# Edits to a minibinder against antibiotic biosynthesis monooxygenase

The target is antibiotic biosynthesis monooxygenase from Enterobacterales.

Target sequence: MSGNIKLVIAKFIAQEGKGEELFDAIERCIAPSRAEEGCIHYDVYKNTQDENIFLIHEKWQGEQAIQYHFEQTHFKRLIADTDPLLAAVPDIKSIDL

Starting binder sequence: QVKSLKDLSREERATLLDIVMRVRFLLHQHEDEDGLLLVLRVKNEGGFVFTAEQFSEMLGDPDVEFSVEFEDGYIDVRFRRRRSLLRRLLRR

The two are predicted to dock like this:
Amino acid sequence: MSGNIKLVIAKFIAQEGKGEELFDAIERCIAPSRAEEGCIHYDVYKNTQDENIFLIHEKWQGEQAIQYHFEQTHFKRLIADTDPLLAAVPDIKSIDL
Amino acid sequence: QVKSLKDLSREERATLLDIVMRVRFLLHQHEDEDGLLLVLRVKNEGGFVFTAEQFSEMLGDPDVEFSVEFEDGYIDVRFRRRRSLLRRLLRR
């Protein structure tokens, strides 16, 4: 099936004044995520109009790579570190490519 | 017995958040299949228990119904989005 590659968009929104702390937590997750065998890319972007809004643009070698990512220590740490900083539950979507 | 999200410990909240993010991910993967029962089984190393109301409160989507079971070492989360004509029209 030619749709093995998955595009993932994850939106994180910090509480007012917590944007820098949220970015720091996300940044710590970048290198470990990129080191995963199934990771094609993992890039973080900040909204130019709102310093509290971040997007993680990711590509993975299929659904199994995404499920593996969700189980990693660095992902669990990201959840724990960002929980007190978030204004809302992060929105994570996947798209078949 | 309803326990508010405010009453959860930091570890409990992080665990619930992890699960709810996965719930939202699965709901998006099946967004064209309203009424589909989805099942998520997660390891429960902390032994925490949560109510369906806590899942609903954190998700923030009243159209999603939860049923939660706790087995030795695992949480089984069953959920589905109720069918909605309005949501189908807004999805364009």

All structures and binding outcomes here are computed predictions rather than measurements.

## 1. R13->A and Q29->M

Against the starting design, which is the first baseline, the R13->A and Q29->M variant loses heavily on predicted affinity. Alanine cannot keep binder R13's salt bridge to target D83, nor methionine Q29's hydrogen bonds to target E63 and S94. No reliable complex emerges, and either loss could be responsible.

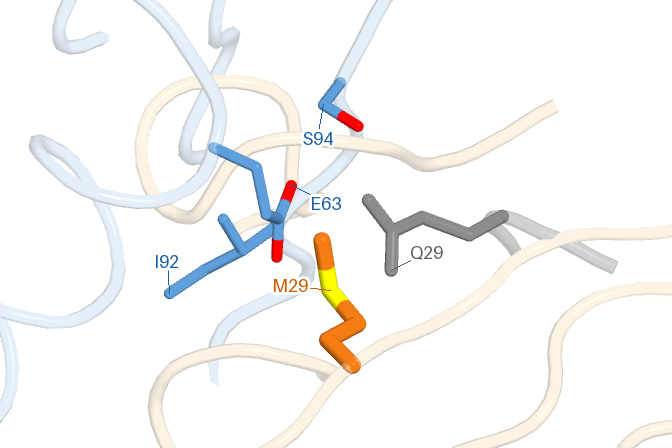
Q29->M laid onto the baseline pose, with the old side chain gray, the new one orange and target E63, I92 and S94 blue. Throughout, dashed lines are the polar contacts of just the one model drawn; the description keeps to bonds found in a majority of the models.

## 2. R24->K and F25->Y

Relative to the baseline, R24->K with F25->Y is predicted to strongly favor complex formation. On the binder's first helix, K24 keeps the hydrogen bond to the target V89 backbone and forms a salt bridge with target D91. Binder Y25 still lies against target I66, F70 and I92 while adding hydrogen bonds to E63 and S94. Both edits may contribute, and both enter the baseline.

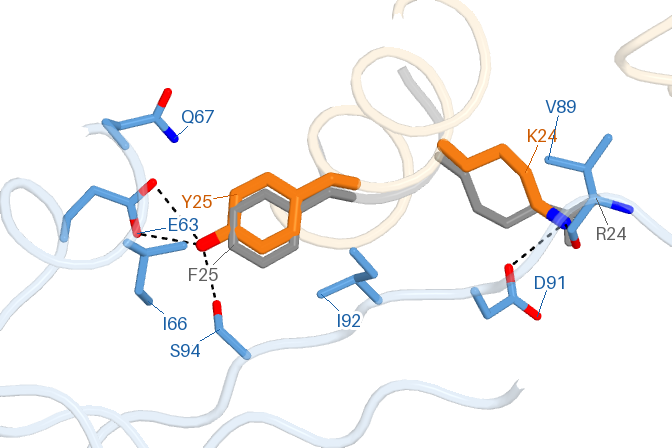
R24->K and F25->Y with target E63, I66, V89, D91, I92 and S94.

## 3. L17->N and H28->E

With L17->N and H28->E introduced, predicted affinity falls sharply. Binder L17 sits against target I79, D83 and V89, and binder H28 against target K93. Polar asparagine probably suits the largely nonpolar site poorly, but the variant cannot be placed reliably and the two effects remain unresolved.

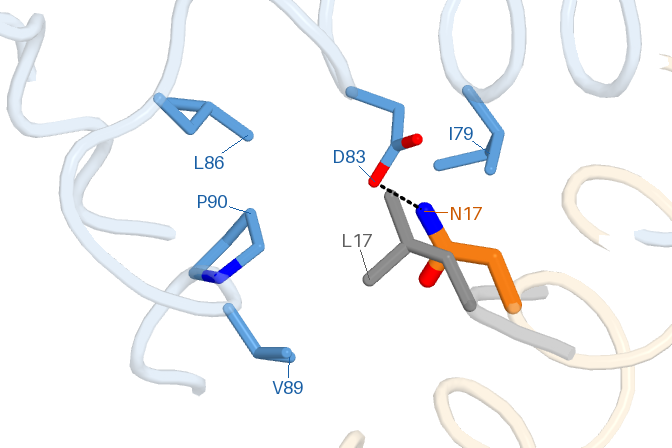
L17->N with target I79, D83, L86, V89 and P90.

## 4. Q29->E

Against the baseline, Q29->E loses on predicted affinity. Glutamate keeps the hydrogen bond to target S94 and gains a salt bridge with K6, but gives up the bond to E63. Its charge now lies near target E63 and D96, where repulsion plausibly outweighs the new pairing.

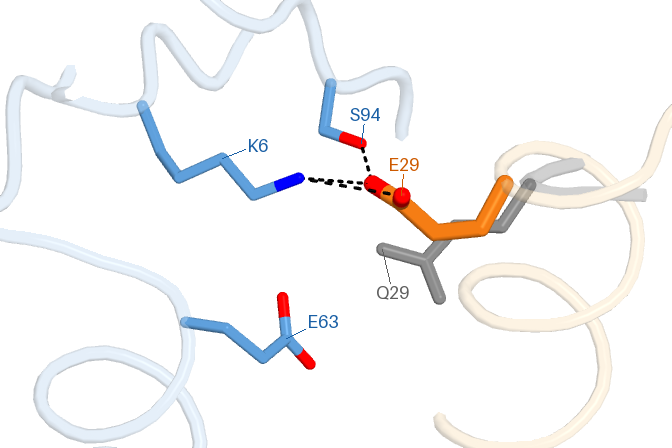
Q29->E beside target K6, E63 and S94.

## 5. R10->M and L17->Y

R10->M with L17->Y seems to disfavor complex formation in the prediction. Binder R10 rests on target P84, whereas methionine only grazes D83. Binder Y17 retains leucine's partners, adds target L86 and P90, and hydrogen-bonds to T82, but binder A14 loses target A80. The larger ring may shift the helix, although neither edit is isolated.

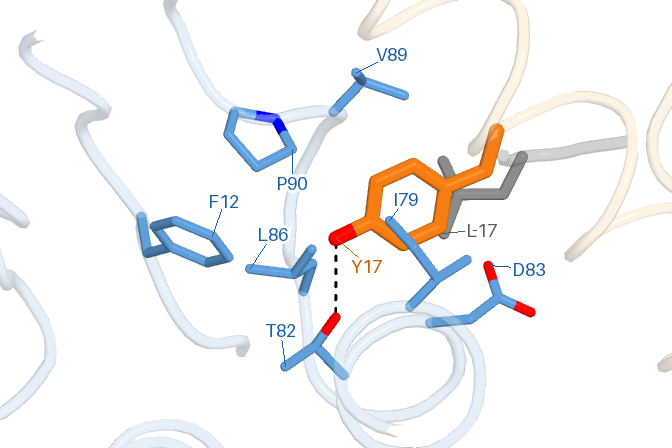
L17->Y among target I79, T82, D83, L86, V89 and P90.

## 6. V20->L and M58->W

With V20->L and M58->W introduced, computed affinity drops steeply. Binder V20 and M58, on the first and second helices, both touch target V89. Enlarging both may overcrowd this spot, though there is no dependable structure to confirm it.

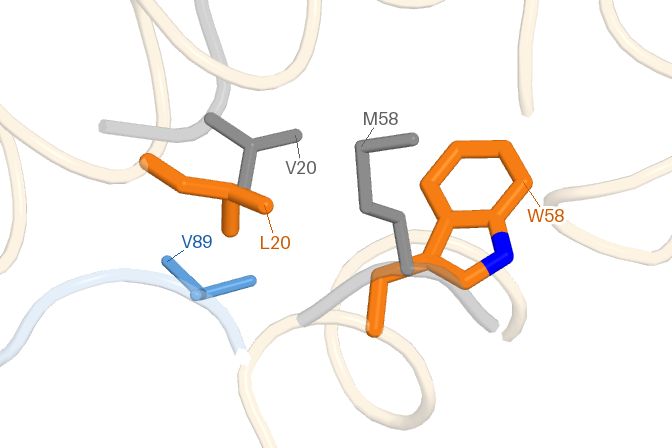
V20->L and M58->W around target V89.

## 7. Q29->H

The Q29->H variant trails the baseline widely on predicted affinity. Histidine touches target K6 and keeps the hydrogen bond to S94, but loses the one to E63. Glutamate also loses that bond, suggesting that glutamine's flexible, neutral amide is particularly well placed to donate to target E63.

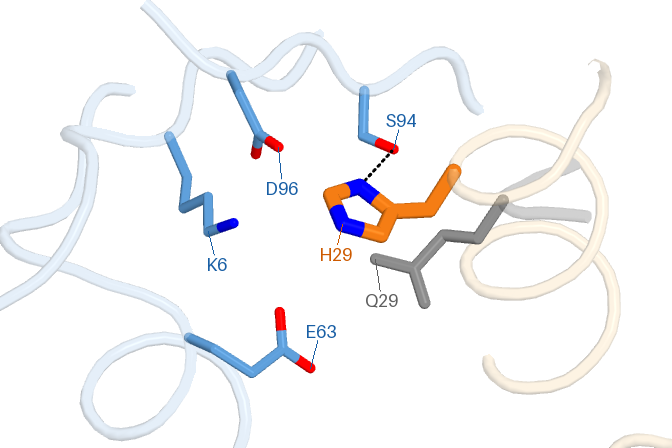
Q29->H with target K6, E63, S94 and D96.

## 8. R22->M

Relative to the baseline, R22->M is expected to strongly disfavor complex formation. Binder R22 forms a salt bridge with target E71 and a hydrogen bond to the F70 backbone. Methionine can supply neither, and no convincing binding mode appears. These bonds seem to outweigh any repulsion between arginine and nearby target K76.

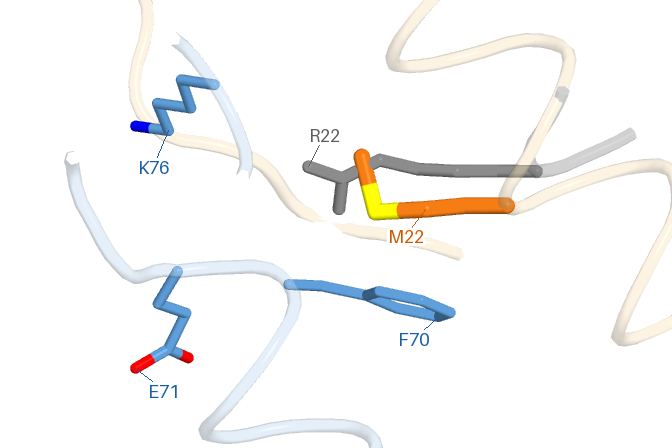
R22->M beside target F70, E71 and K76.

## 9. R22->M and Y25->F

With R22->M and Y25->F together, predicted affinity falls far below the baseline. The variant lacks both the charge that pairs with target E71 and the hydroxyl that reaches target E63, and its placement is uncertain. R22->M alone already causes a large loss, so little follows about binder position 25.

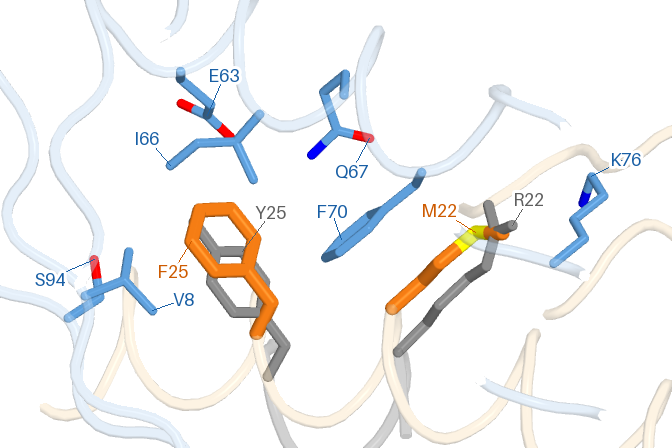
R22->M and Y25->F with target E63, I66, F70, K76 and S94.

## 10. R22->V and K24->R

Against the baseline, the R22->V and K24->R variant loses heavily on modelled affinity. No trustworthy complex is obtained. Short, uncharged valine cannot pair with target E71, and binder position 24 reverts to a residue that initially touches target D91 without a salt bridge. Either edit could be costly.

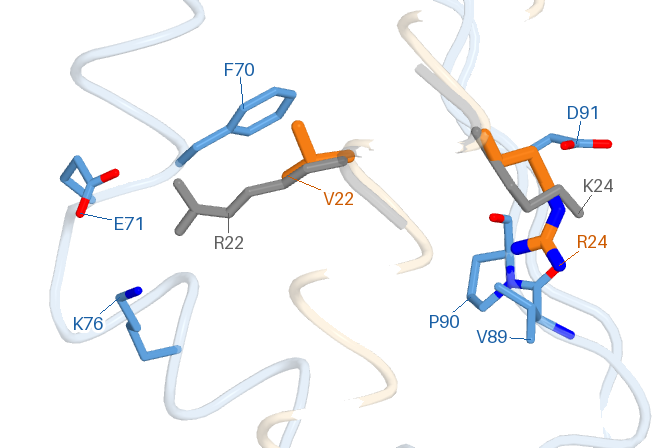
R22->V and K24->R laid onto the baseline pose, with target F70, E71, V89 and D91.

## 11. A14->L

A14->L seems to leave predicted complex formation essentially unaffected. Binder A14 touches only target A80, while leucine also reaches I79 and D83. Elsewhere, binder K24 gains contact with target I92 as binder M21 and Y25 lose it. Gains and losses may cancel, and the baseline keeps alanine.

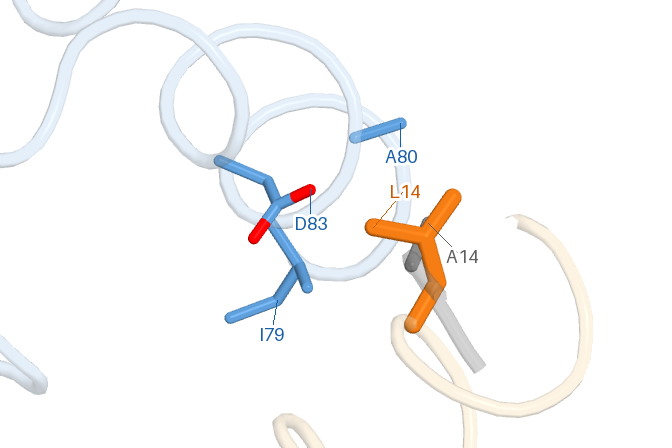
A14->L against target I79, A80 and D83.

## 12. A14->L and M21->G

With A14->L and M21->G introduced, predicted affinity falls sharply. Binder M21 nestles among target I79, P90 and I92, whereas glycine hardly reaches I92. Since A14->L alone is neutral, M21->G is the likely cause. Glycine presumably leaves a hydrophobic gap and may also destabilize the helix.

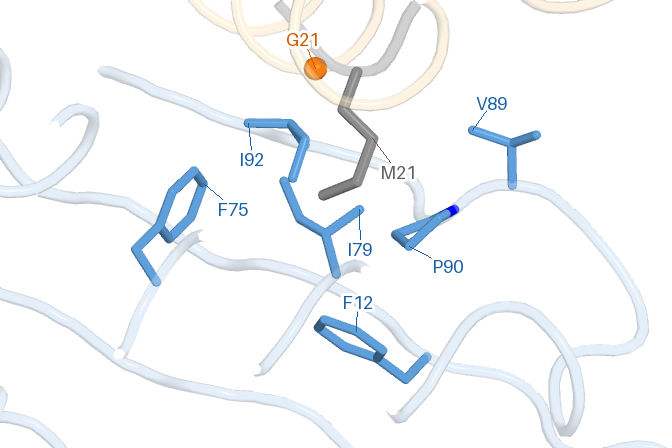
M21->G with target F12, F75, I79, V89, P90 and I92.

## 13. V20->I and H28->N

The V20->I and H28->N variant roughly ties with the baseline on predicted affinity. Binder N28 stays against target K93 and adds hydrogen bonds to the S94 backbone and side chain. However, binder I20 only brushes target V89, and binder Y25 loses its bond to target S94. These shifts may offset one another, and neither edit is kept.

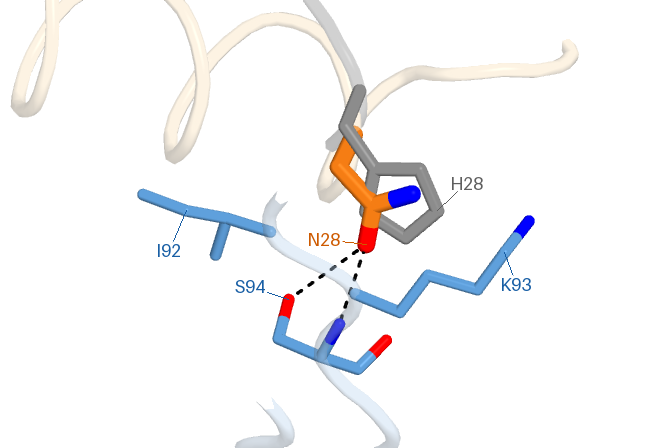
H28->N beside target I92, K93 and S94.

## 14. R13->K and M21->W

Relative to the baseline, R13->K with M21->W is predicted to strongly disfavor complex formation. Lysine preserves the salt bridge to target D83. Tryptophan leaves target P90 and reaches A10, F70 and F75, while binder K24 and Y25 each lose a hydrogen bond. Its bulk may disturb the fit, but the contacts do not clearly explain so large a loss.

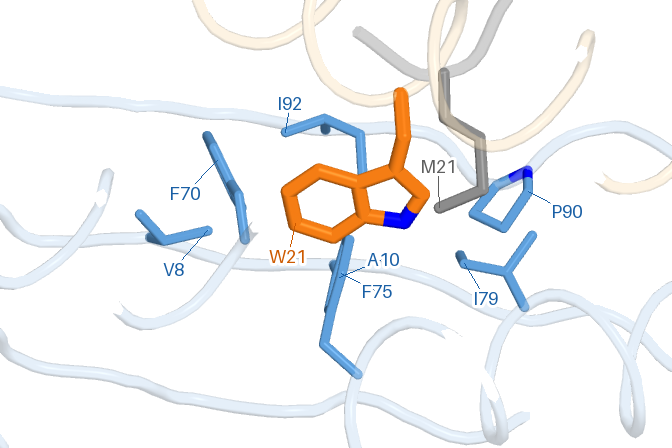
M21->W among target A10, F70, F75, I79, P90 and I92.

## 15. Y25->F and V49->T

With Y25->F and V49->T introduced, computed affinity drops steeply. Phenylalanine keeps most of the ring's packing but loses the hydrogen bonds to target E63 and S94. Binder position 49 lies in a loop and makes no lasting target contact with either side chain. The missing hydroxyl is the likelier cause, though an indirect effect of V49->T remains possible.

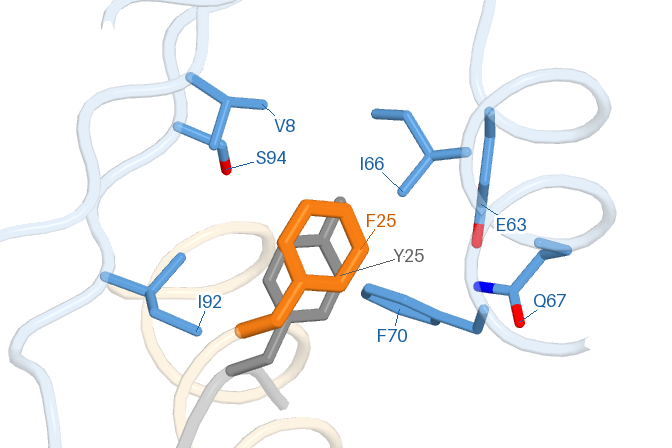
Y25->F with target E63, I66, F70, I92 and S94.

## 16. R22->H

Against the baseline, R22->H loses on predicted affinity. Histidine rests on target F70 and hydrogen-bonds to Q67, replacing arginine's bonds to E71 and the F70 backbone. This partial compensation may explain why it costs less than methionine.

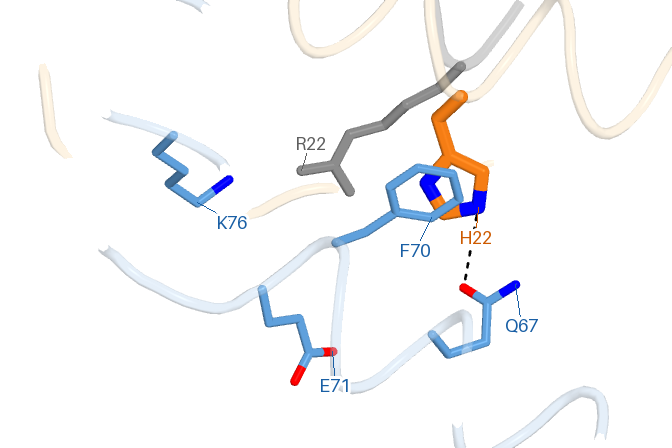
R22->H with target Q67, F70, E71 and K76.

## 17. R22->E

R22->E appears to strongly disfavor complex formation in the model. The variant has no well-defined bound position. Charge reversal probably turns attraction to target E71 into repulsion, and glutamate cannot donate a hydrogen bond to the target F70 backbone.

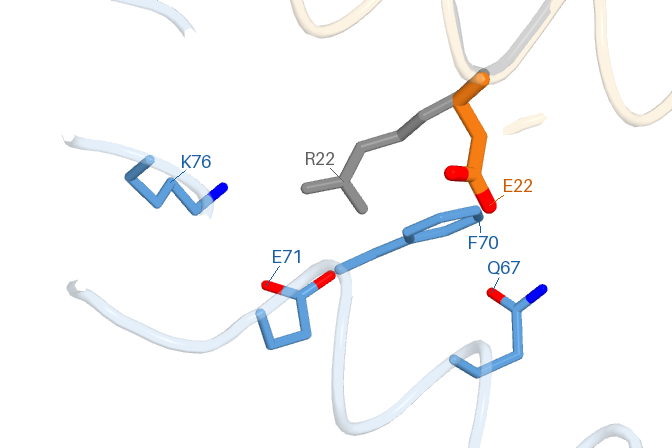
R22->E laid onto the baseline pose, with target Q67, F70, E71 and K76.

## 18. L26->M and H28->S

With L26->M and H28->S introduced, predicted affinity rises. Serine keeps the contact with target K93 and hydrogen-bonds to the S94 backbone and side chain, while binder Y25 and Q29 release their bonds to that residue. Binder position 26 has no persistent target contact before or after. Asparagine makes the same bonds in variant 13 without a net gain, so these alone may not explain the result. Both edits enter the baseline.

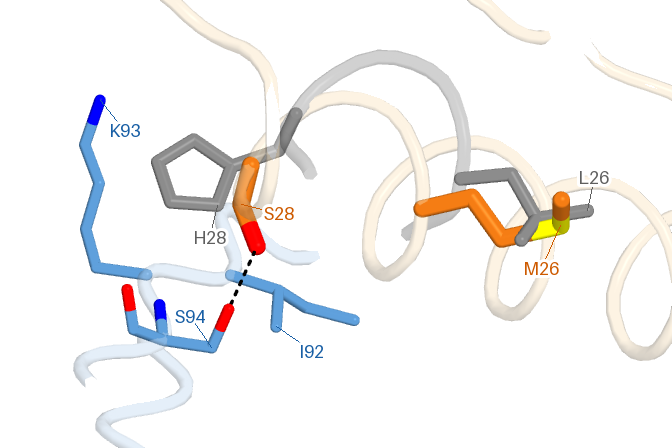
L26->M and H28->S with target I92, K93 and S94.

## 19. D18->Y

Against the updated baseline, D18->Y wins on predicted affinity. Binder position 18 trades a salt bridge with target K76 for packing against F75, K76 and I79 and a hydrogen bond to the F70 backbone. Binder R22 switches its hydrogen bond from that backbone to target Q67. Covering this largely nonpolar patch appears to be worth more than the charge pair, and the edit is kept.

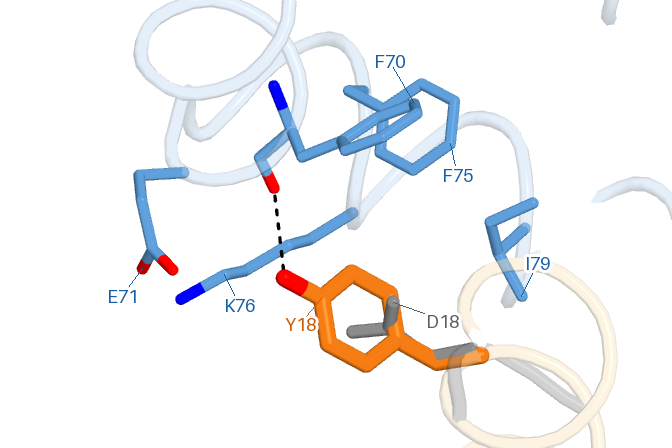
D18->Y with target F70, E71, F75, K76 and I79.

## Final design and target preferences

The best design is variant 19, which carries D18->Y, R24->K, F25->Y, L26->M and H28->S. Its interface is modelled with confidence, and its predicted binding is far better than that of the starting design.

Final binder sequence: QVKSLKDLSREERATLLYIVMRVKYMLSQHEDEDGLLLVLRVKNEGGFVFTAEQFSEMLGDPDVEFSVEFEDGYIDVRFRRRRSLLRRLLRR

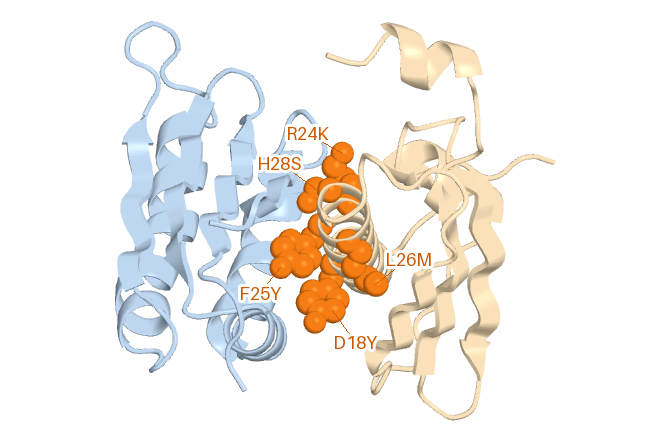
The final complex, with the target pale blue, the binder pale orange and side chains that differ from the start as orange spheres.

The predictions favor an interface carried by the binder's first helix, with a hydrophobic center and polar edges. Medium-sized nonpolar side chains, binder L17 and M21, cover target I79, V89 and P90, supported by binder M58 on the second helix. Tyrosines at binder positions 18 and 25 each combine ring packing with a hydrogen bond, to the target F70 backbone and E63 respectively.

Around this center, the predictions favor positive charge at binder position 13 for target D83, arginine at 22 for target E71, and glutamine at 29 for target E63. They also favor binder K24 against target V89 and a small polar residue, binder S28, beside the target S94 backbone, though each arrives with a second edit.

The edits to avoid, by these predictions, are replacements of binder R22 or Q29 that break their bonds to the target's glutamates, and glycine at 21. Paired edits also argue against asparagine or tyrosine at 17, tryptophan at 21, added bulk at both 20 and 58, and removal of the Y25 hydroxyl. A larger side chain that touches more of the target does not necessarily improve predicted binding.